Scientist: The target is a polymerase nucleotidyl transferase domain-containing protein from Bacteroidia.

Target sequence: MLKKEDYIRQLTACKQQLMQKFGLRSIRLFGSVARGDNHEGSDLDVCVETETPNPFLLMDLKEELENMFKHSVDIVRYRERMNPYLRQQIEKEGIYV

Starting nanobody: EVQLVESGGGLVQPGGSLTLSCAASGFTIYPNSMAWYRQAPGKKRELVAGIDDEGDIFYMDSVKGRFTISRDNAKNSVYLQMNSLRAEDTAVYYCAALLRDPRSPYRFKAYWGQGTLVTVSS

Predicted starting complex, target first:
Amino acid sequence: MLKKEDYIRQLTACKQQLMQKFGLRSIRLFGSVARGDNHEGSDLDVCVETETPNPFLLMDLKEELENMFKHSVDIVRYRERMNPYLRQQIEKEGIYV
Amino acid sequence: EVQLVESGGGLVQPGGSLTLSCAASGFTIYPNSMAWYRQAPGKKRELVAGIDDEGDIFYMDSVKGRFTISRDNAKNSVYLQMNSLRAEDTAVYYCAALLRDPRSPYRFKAYWGQGTLVTVSS
């Protein structure tokens, strides 16, 4: 089972490639992995800022990360107008890669 | 049950045109995000064109000016008009829909059709 540090190490190794390919300005982990309380079968929750609001790039990124980690990955695009509770949680517990 | 059925593929000469259609059932295409992807043999599936839930349209660079995505909400269908076809456009073309995951309003689930083959003979 991968822990927070494992995810950060692997994502850091390919960060520049991911950011160029998918038009990302930032990558953050949040949720159970970021809190350190993930279990076997937990999703990886990832928040990104993007150059454009193209949702299809997010679906492609999700697929690429699921292939990398071999389990479910959820992608959320950071927006100032997003759900304020989710935004606050990401800002509080989010870990930049 | 969500279903996407593609049609309109076939064999065409370089420089030719085809119109692909995607009939959706089990959901309404408006206002959901709809897209065309393609997969050539031995290659990864790639986005060709999409219409997002705000009506913004996206194209991959190599098809801009040649392909046009559109939708007809009354027929619950999405189309891809392909002009000036090239050998590198040969692929199976898939219709995709991004629907909201019922577990979370910010998560999406992708649904795929079975594909329609486009062959551009050289």

The structures here are modeled, so every binding effect is a prediction rather than a measurement.

The first mutant carries Y106M and R107N in the binder's CDR3. Y106 rests against target L86, and R107 forms salt bridges with target D45 and D74. What happens?

Colleague: Predicted binding is essentially unchanged, so the starting nanobody remains the working design. M106 lies against target D74, while N107 has no lasting contact. The salt bridges may contribute little, unless the methionine offsets their loss.

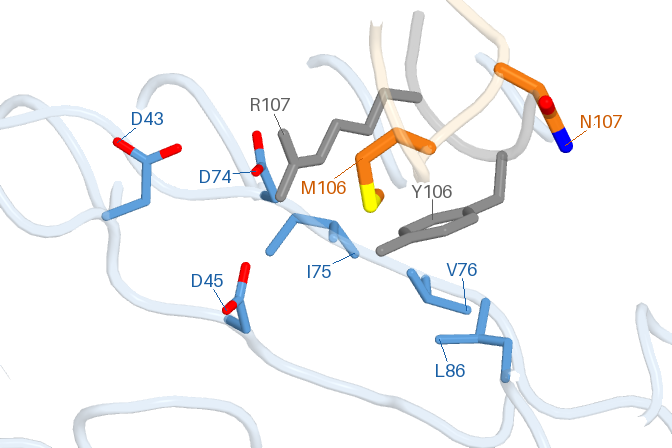
Y106M and R107N near target D45, D74 and L86, with old side chains gray, new ones orange and target residues blue. Throughout, dashed lines are the polar contacts of just the one model drawn; some don't hold up in repeat predictions, and the text doesn't count them.

Scientist: Next come S33F, D52T, R103E and Y106I. Binder S33 touches target F56, D52 meets target P55, Y106 meets target L86, and R103 has no steady partner.

Colleague: The predicted effect is positive, and this becomes the working design. F33 covers target P55 and F56, binder T52 keeps the P55 contact, I106 settles on target V76, and E103 stays free. Binder L98 loses target P55. More nonpolar packing may help, but no single mutation can take the credit.

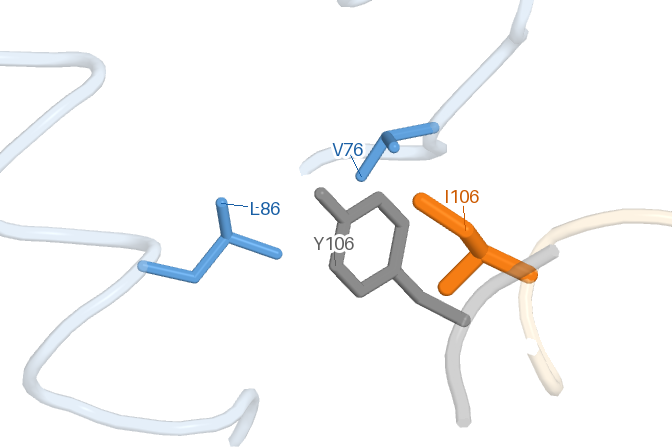
Y106I beside target V76 and L86.

Scientist: What about M34V in CDR1? The methionine only grazes target F56.

Colleague: Predicted binding is weaker, and no reliable binding pose emerges. So faint a contact doesn't explain that; M34 may support the loop from within the nanobody.

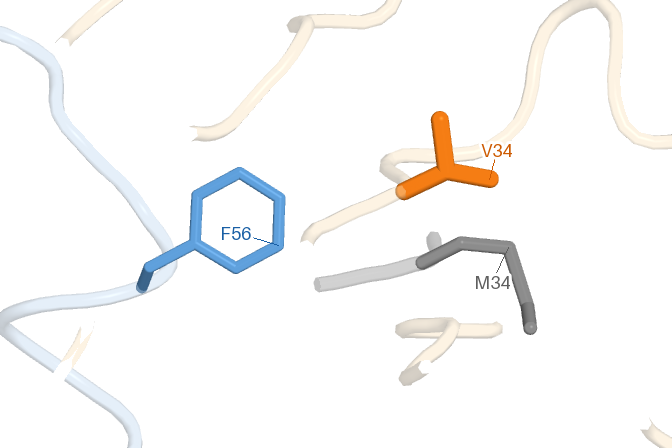
M34V with target F56.

Scientist: And M34Y, placing a ring at that same marginal contact?

Colleague: That also has a negative predicted effect. Y34 still only brushes target F56, and binder T52 loses target P55. Both a smaller and a bulkier residue fall short, suggesting that flexible methionine fits this space better.

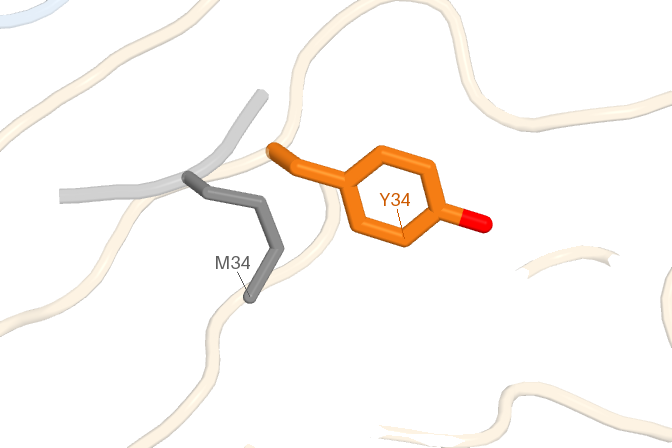
M34Y, with no target residue near enough to show.

Scientist: Now G50E, F58V, I106E and F108H. In CDR2, G50 skims target F56, and F58 spans target P53 through F56. In CDR3, I106 touches target V76, and F108 touches target M59 and K62.

Colleague: Predicted binding is much weaker, with no dependable pose. Putting charged and polar groups against a largely nonpolar surface while removing phenyl rings is probably costly, though the individual effects can't be separated.

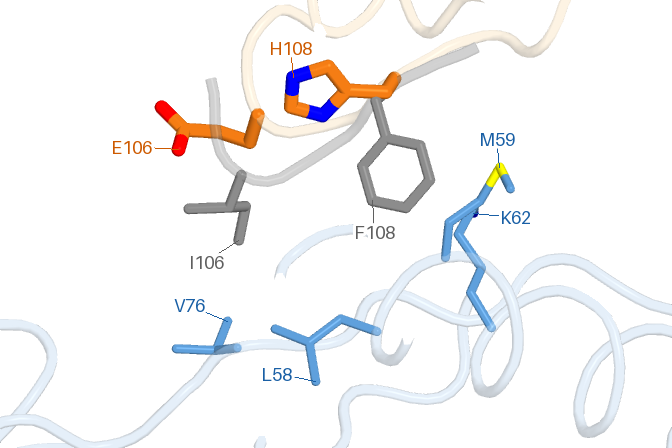
I106E and F108H near target L58, M59, K62 and V76.

Scientist: What does F108Q do alone, replacing the ring against target M59 and K62?

Colleague: Its predicted effect is strongly negative, and the binder can't be placed with confidence. A polar amide apparently can't replace the ring's packing against methionine and the hydrocarbon stretch of lysine.

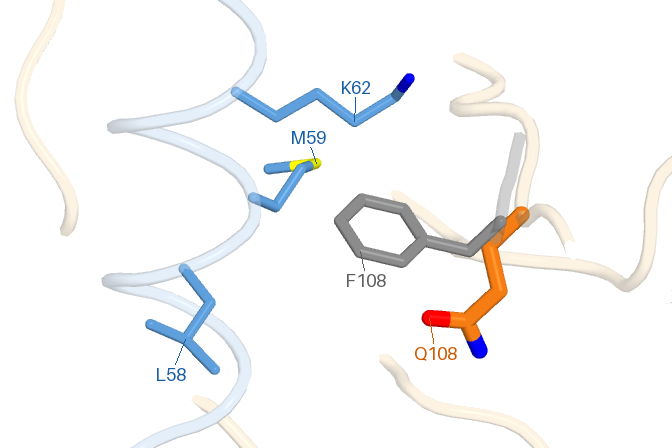
F108Q beside target L58, M59 and K62.

Scientist: Suppose L98A accompanies F108Q. Binder L98 sits against target F56 and M59, and F108 shares M59.

Colleague: Again predicted binding is far weaker, and the pose is uncertain. F108Q does that by itself, so this says little about L98A.

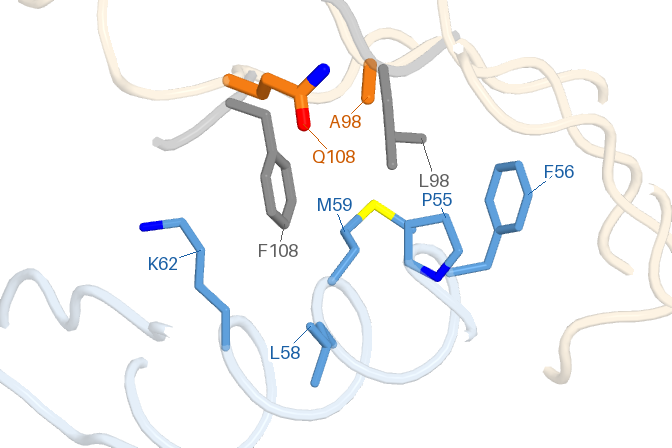
L98A and F108Q near target P55, F56, M59 and K62.

Scientist: The next mutant pairs the reversion F33S with R107G. F33 covers target P55 and F56, and R107 now forms salt bridges with target D43 and D74.

Colleague: Predicted binding is stronger, and both mutations enter the working design. S33 touches target F56, and G107 has no steady contact. The binder shifts: its Y37, L98 and P105 gain target F56, P55 and D74, respectively, while its F58 leaves P55 and its I106 leaves V76. Glycine's flexibility may let CDR3 settle differently, though the smaller serine could also matter.

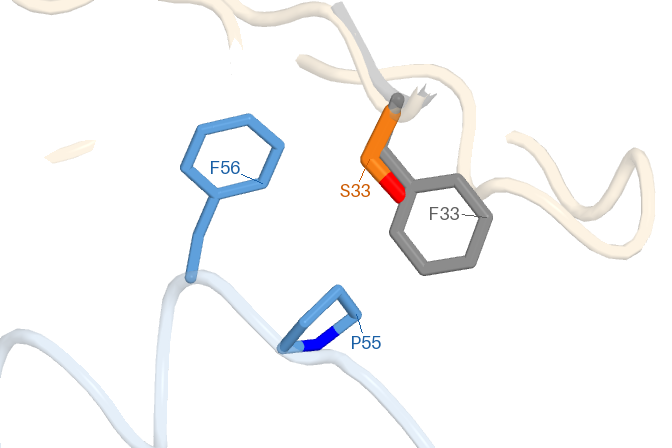
F33S beside target P55 and F56.

Scientist: Then P105R and I106R? P105 leans on target D74, and I106 now nestles among target L58, K62 and I75.

Colleague: The predicted effect is large and negative. R105 scarcely reaches target D74, while R106 moves to target F30, V76 and L86 and forms a salt bridge with D45. In the shifted pose, binder Y37 loses target F56, and binder F108 loses target P55. The new salt bridge seems a poor trade for that packing.

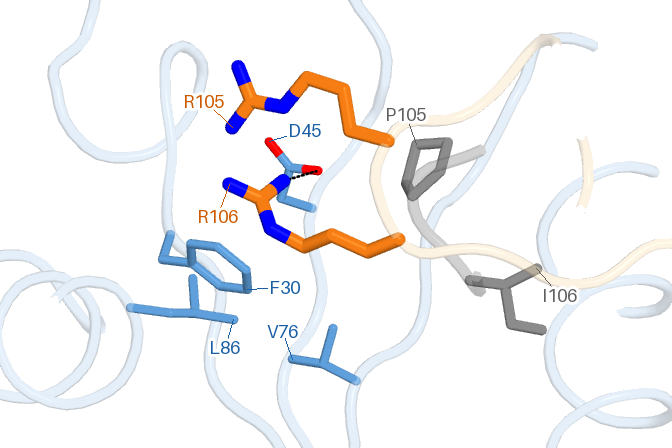
P105R and I106R near target F30, D45, V76 and L86.

Scientist: How about F108S? The ring currently contacts target P55 and M59.

Colleague: Binding is predicted to be much weaker. S108 only grazes target K62, the pose moves, and binder I106 loses target L58 and I75. Binder S104 gains a hydrogen bond to target D74, but binder D101 brings a like charge near it. The ring probably helps hold the neighboring loop in place.

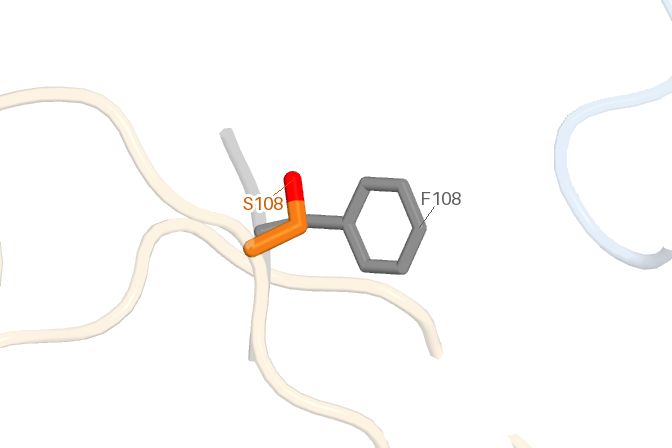
F108S, with no target residue close enough to draw.

Scientist: Consider L99R, D101G, I106Y and F108L. L99 and D101 have no stable target partners. I106 touches target L58, K62 and I75, and F108 touches target P55 and M59.

Colleague: Together they have a strongly negative predicted effect. R99 and G101 remain unengaged, and the binder shifts, leaving Y106 just brushing target V76 and L108 skimming target P55 and I75. Shape may matter as well as hydrophobicity, although the other two mutations could also disturb the loop.

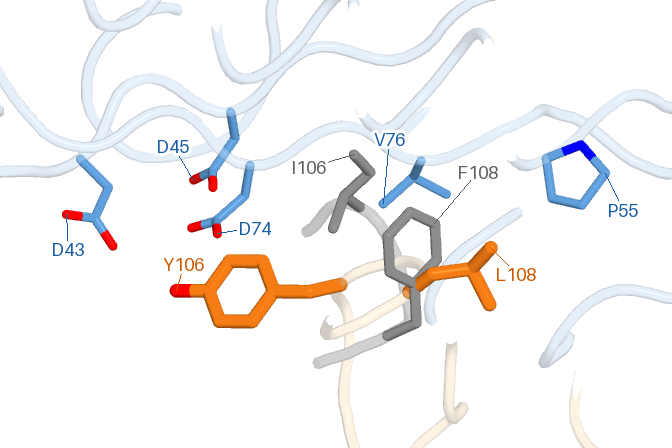
I106Y and F108L near target P55, D74 and V76.

Scientist: And P105A with A110Y? P105 rests on target D74, while A110 hardly reaches target M59.

Colleague: This mutant has far weaker predicted binding. A105 loses its contact. Y110 lies against target M59 and E63 and hydrogen bonds to D60 and the backbone of F56 and D60. But the pose shifts, taking binder I106 off target L58 and I75, and binder F108 off target P55. Those losses plausibly outweigh the tyrosine's gains.

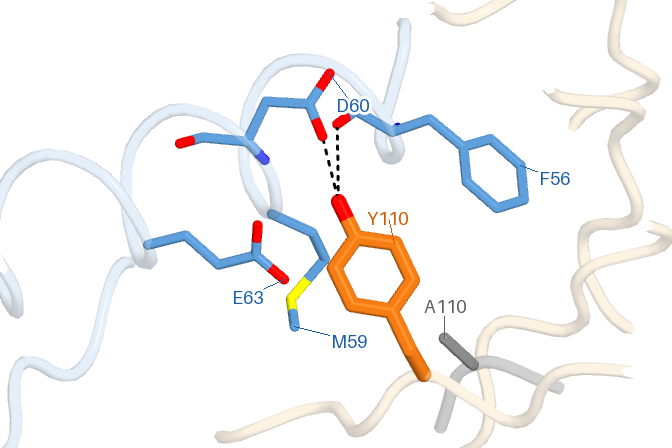
A110Y among target F56, M59, D60 and E63.

Scientist: What about L98A alone? The leucine now contacts target P55 and F56.

Colleague: The predicted effect is positive, so L98A joins the working design. Alanine keeps both contacts. Binder S33 gains target P55 and binder E54 gains target T52, although binder Y37 loses target M59 and its hydrogen bond to D60, and binder T52 leaves P55. A shorter side chain may let target P55 and F56 seat more comfortably.

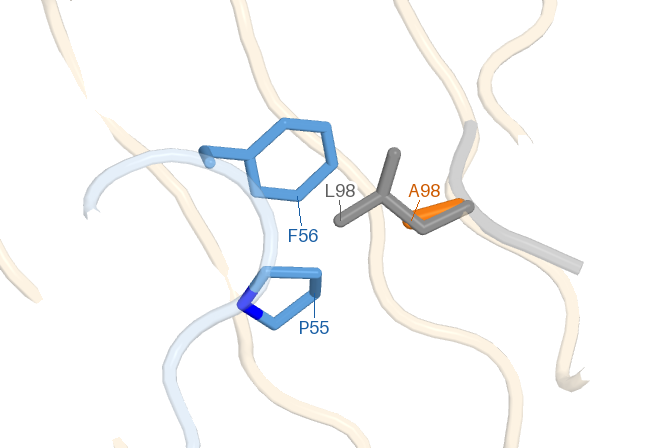
L98A beside target P55 and F56.

Scientist: Next is A35W in CDR1, where alanine lies against target F56.

Colleague: Predicted binding becomes much weaker, and no convincing pose remains. Tryptophan likely fills the space that the target's ring needs.

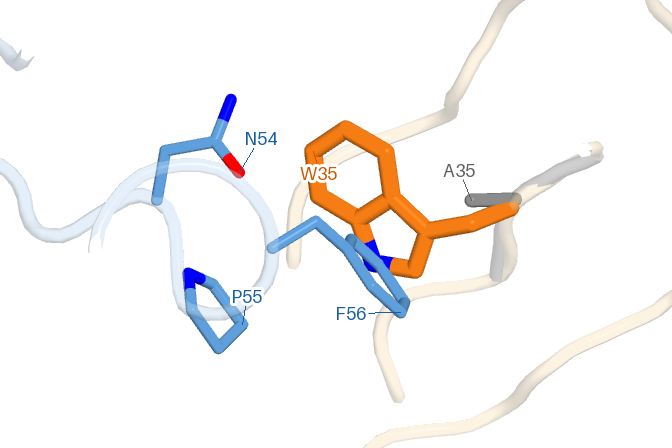
A35W near target N54, P55 and F56.

Scientist: What of S33Y, A35M, A98L and G107D? Binder S33, A35 and A98 all touch target F56, with S33 and A98 also on P55. G107 lightly brushes target R77 and R79.

Colleague: The predicted effect is sharply negative, without a trustworthy pose. A98L undoes a favorable mutation, and three larger side chains may crowd target F56. The aspartate's role is unclear.

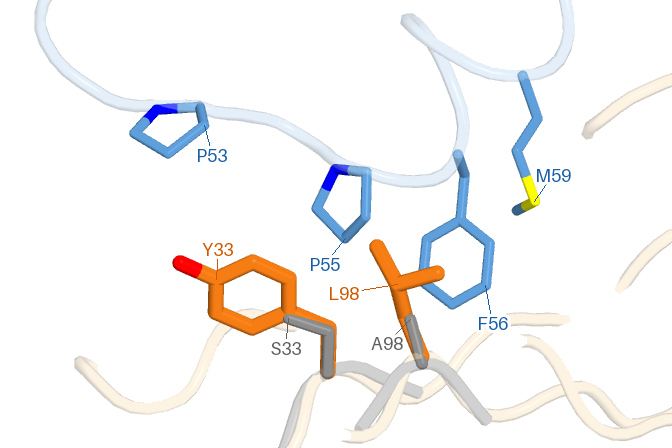
S33Y and A98L near target P53, P55, F56 and M59.

Scientist: How does F108Q fare in this working design, where the ring sits on target P53 and P55?

Colleague: Predicted binding is far weaker here too. Q108 keeps only target P55, and binder E54 loses target T52. A flat aromatic face probably suits those proline rings better than an amide does.

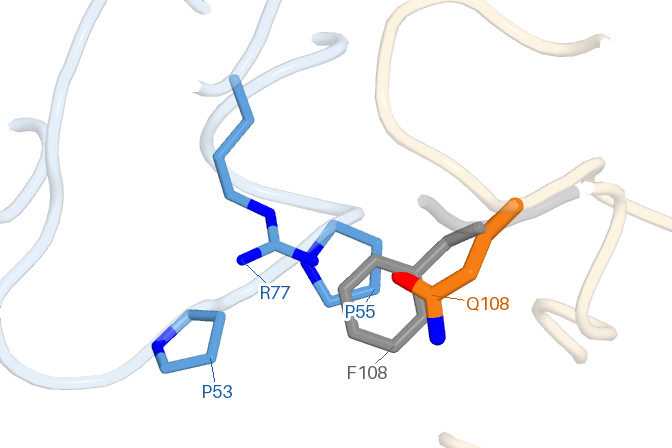
F108Q beside target P53, P55 and R77.

Scientist: Now S104N and I106N. S104 makes a backbone hydrogen bond with target R79. I106 makes one with target R77 and fits against target L58 and I75.

Colleague: That pair has a large negative predicted effect. N104 has no steady contact, and N106 only skims target I75. As the binder shifts, its P102 also loses a hydrogen bond with target R79. Asparagine likely suits the nonpolar patch poorly, though neither mutation is isolated.

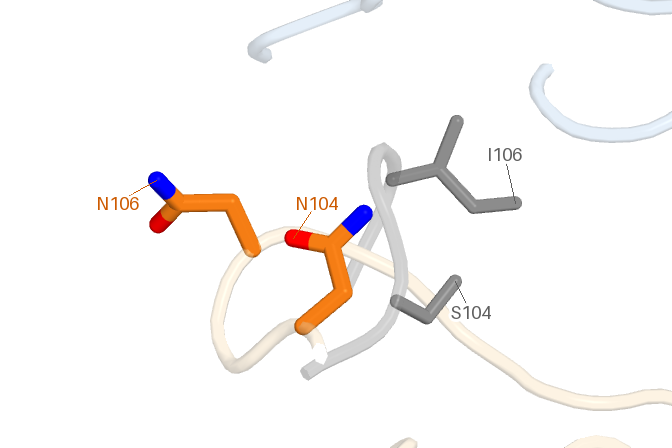
S104N and I106N, with no target residue near enough to appear.

Scientist: And A35V with R100Y? A35 touches target F56, and R100 lies near the like charge of target R77.

Colleague: Much weaker binding is predicted. V35 still touches target F56, and Y100 grazes target R81. Binder S33 loses target F56 and binder T52 loses target N54, despite gains such as a salt bridge from binder R45 to target E63. Even valine may be too bulky here, but R100Y could share the blame.

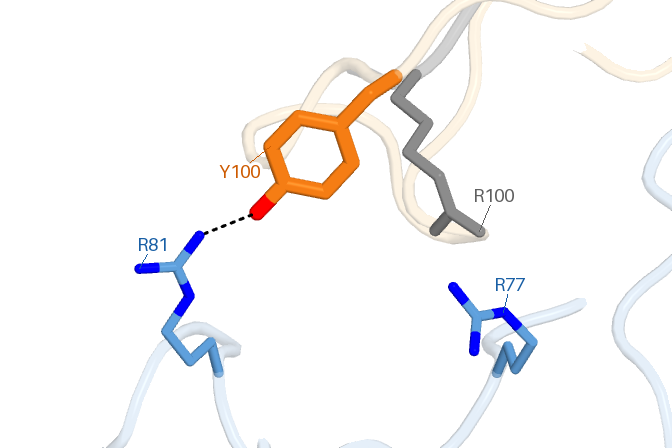
R100Y near target R77 and R81.

Scientist: Which design is best overall?

Colleague: The working design carrying D52T, L98A, R103E, Y106I and R107G. Its predicted binding is far stronger than the starting nanobody's, and its interface is modeled with confidence.

Final sequence: EVQLVESGGGLVQPGGSLTLSCAASGFTIYPNSMAWYRQAPGKKRELVAGITDEGDIFYMDSVKGRFTISRDNAKNSVYLQMNSLRAEDTAVYYCAAALRDPESPIGFKAYWGQGTLVTVSS

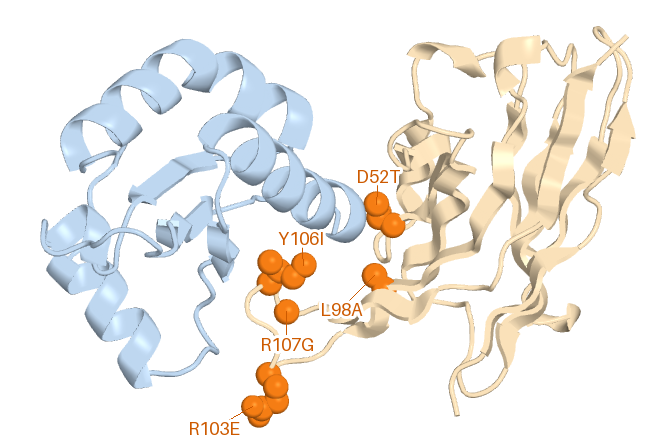
The final complex, with the target pale blue, the binder pale orange and side chains that differ from the start as orange spheres.

Scientist: So what does this target want from a binder?

Colleague: The predictions favor room for target P55 and F56. Small binder residues S33, A35 and A98 appear to provide it, while binder Y37, L47 and F58 surround the target's ring with larger hydrophobic surfaces. Methionine is preferred at binder position 34.

In CDR3, they favor aromatic F108 against target P53 and P55, branched nonpolar I106 against target L58 and I75, and small A110 against target M59. Binder P102, S104, P105 and I106 add backbone hydrogen bonds along target R77 and R79.

They disfavor bulk at binder position 35, polar replacements for F108 and, less certainly, charged or polar residues at 106. Extra salt bridges or hydrogen bonds are not expected to help if they displace that nonpolar packing.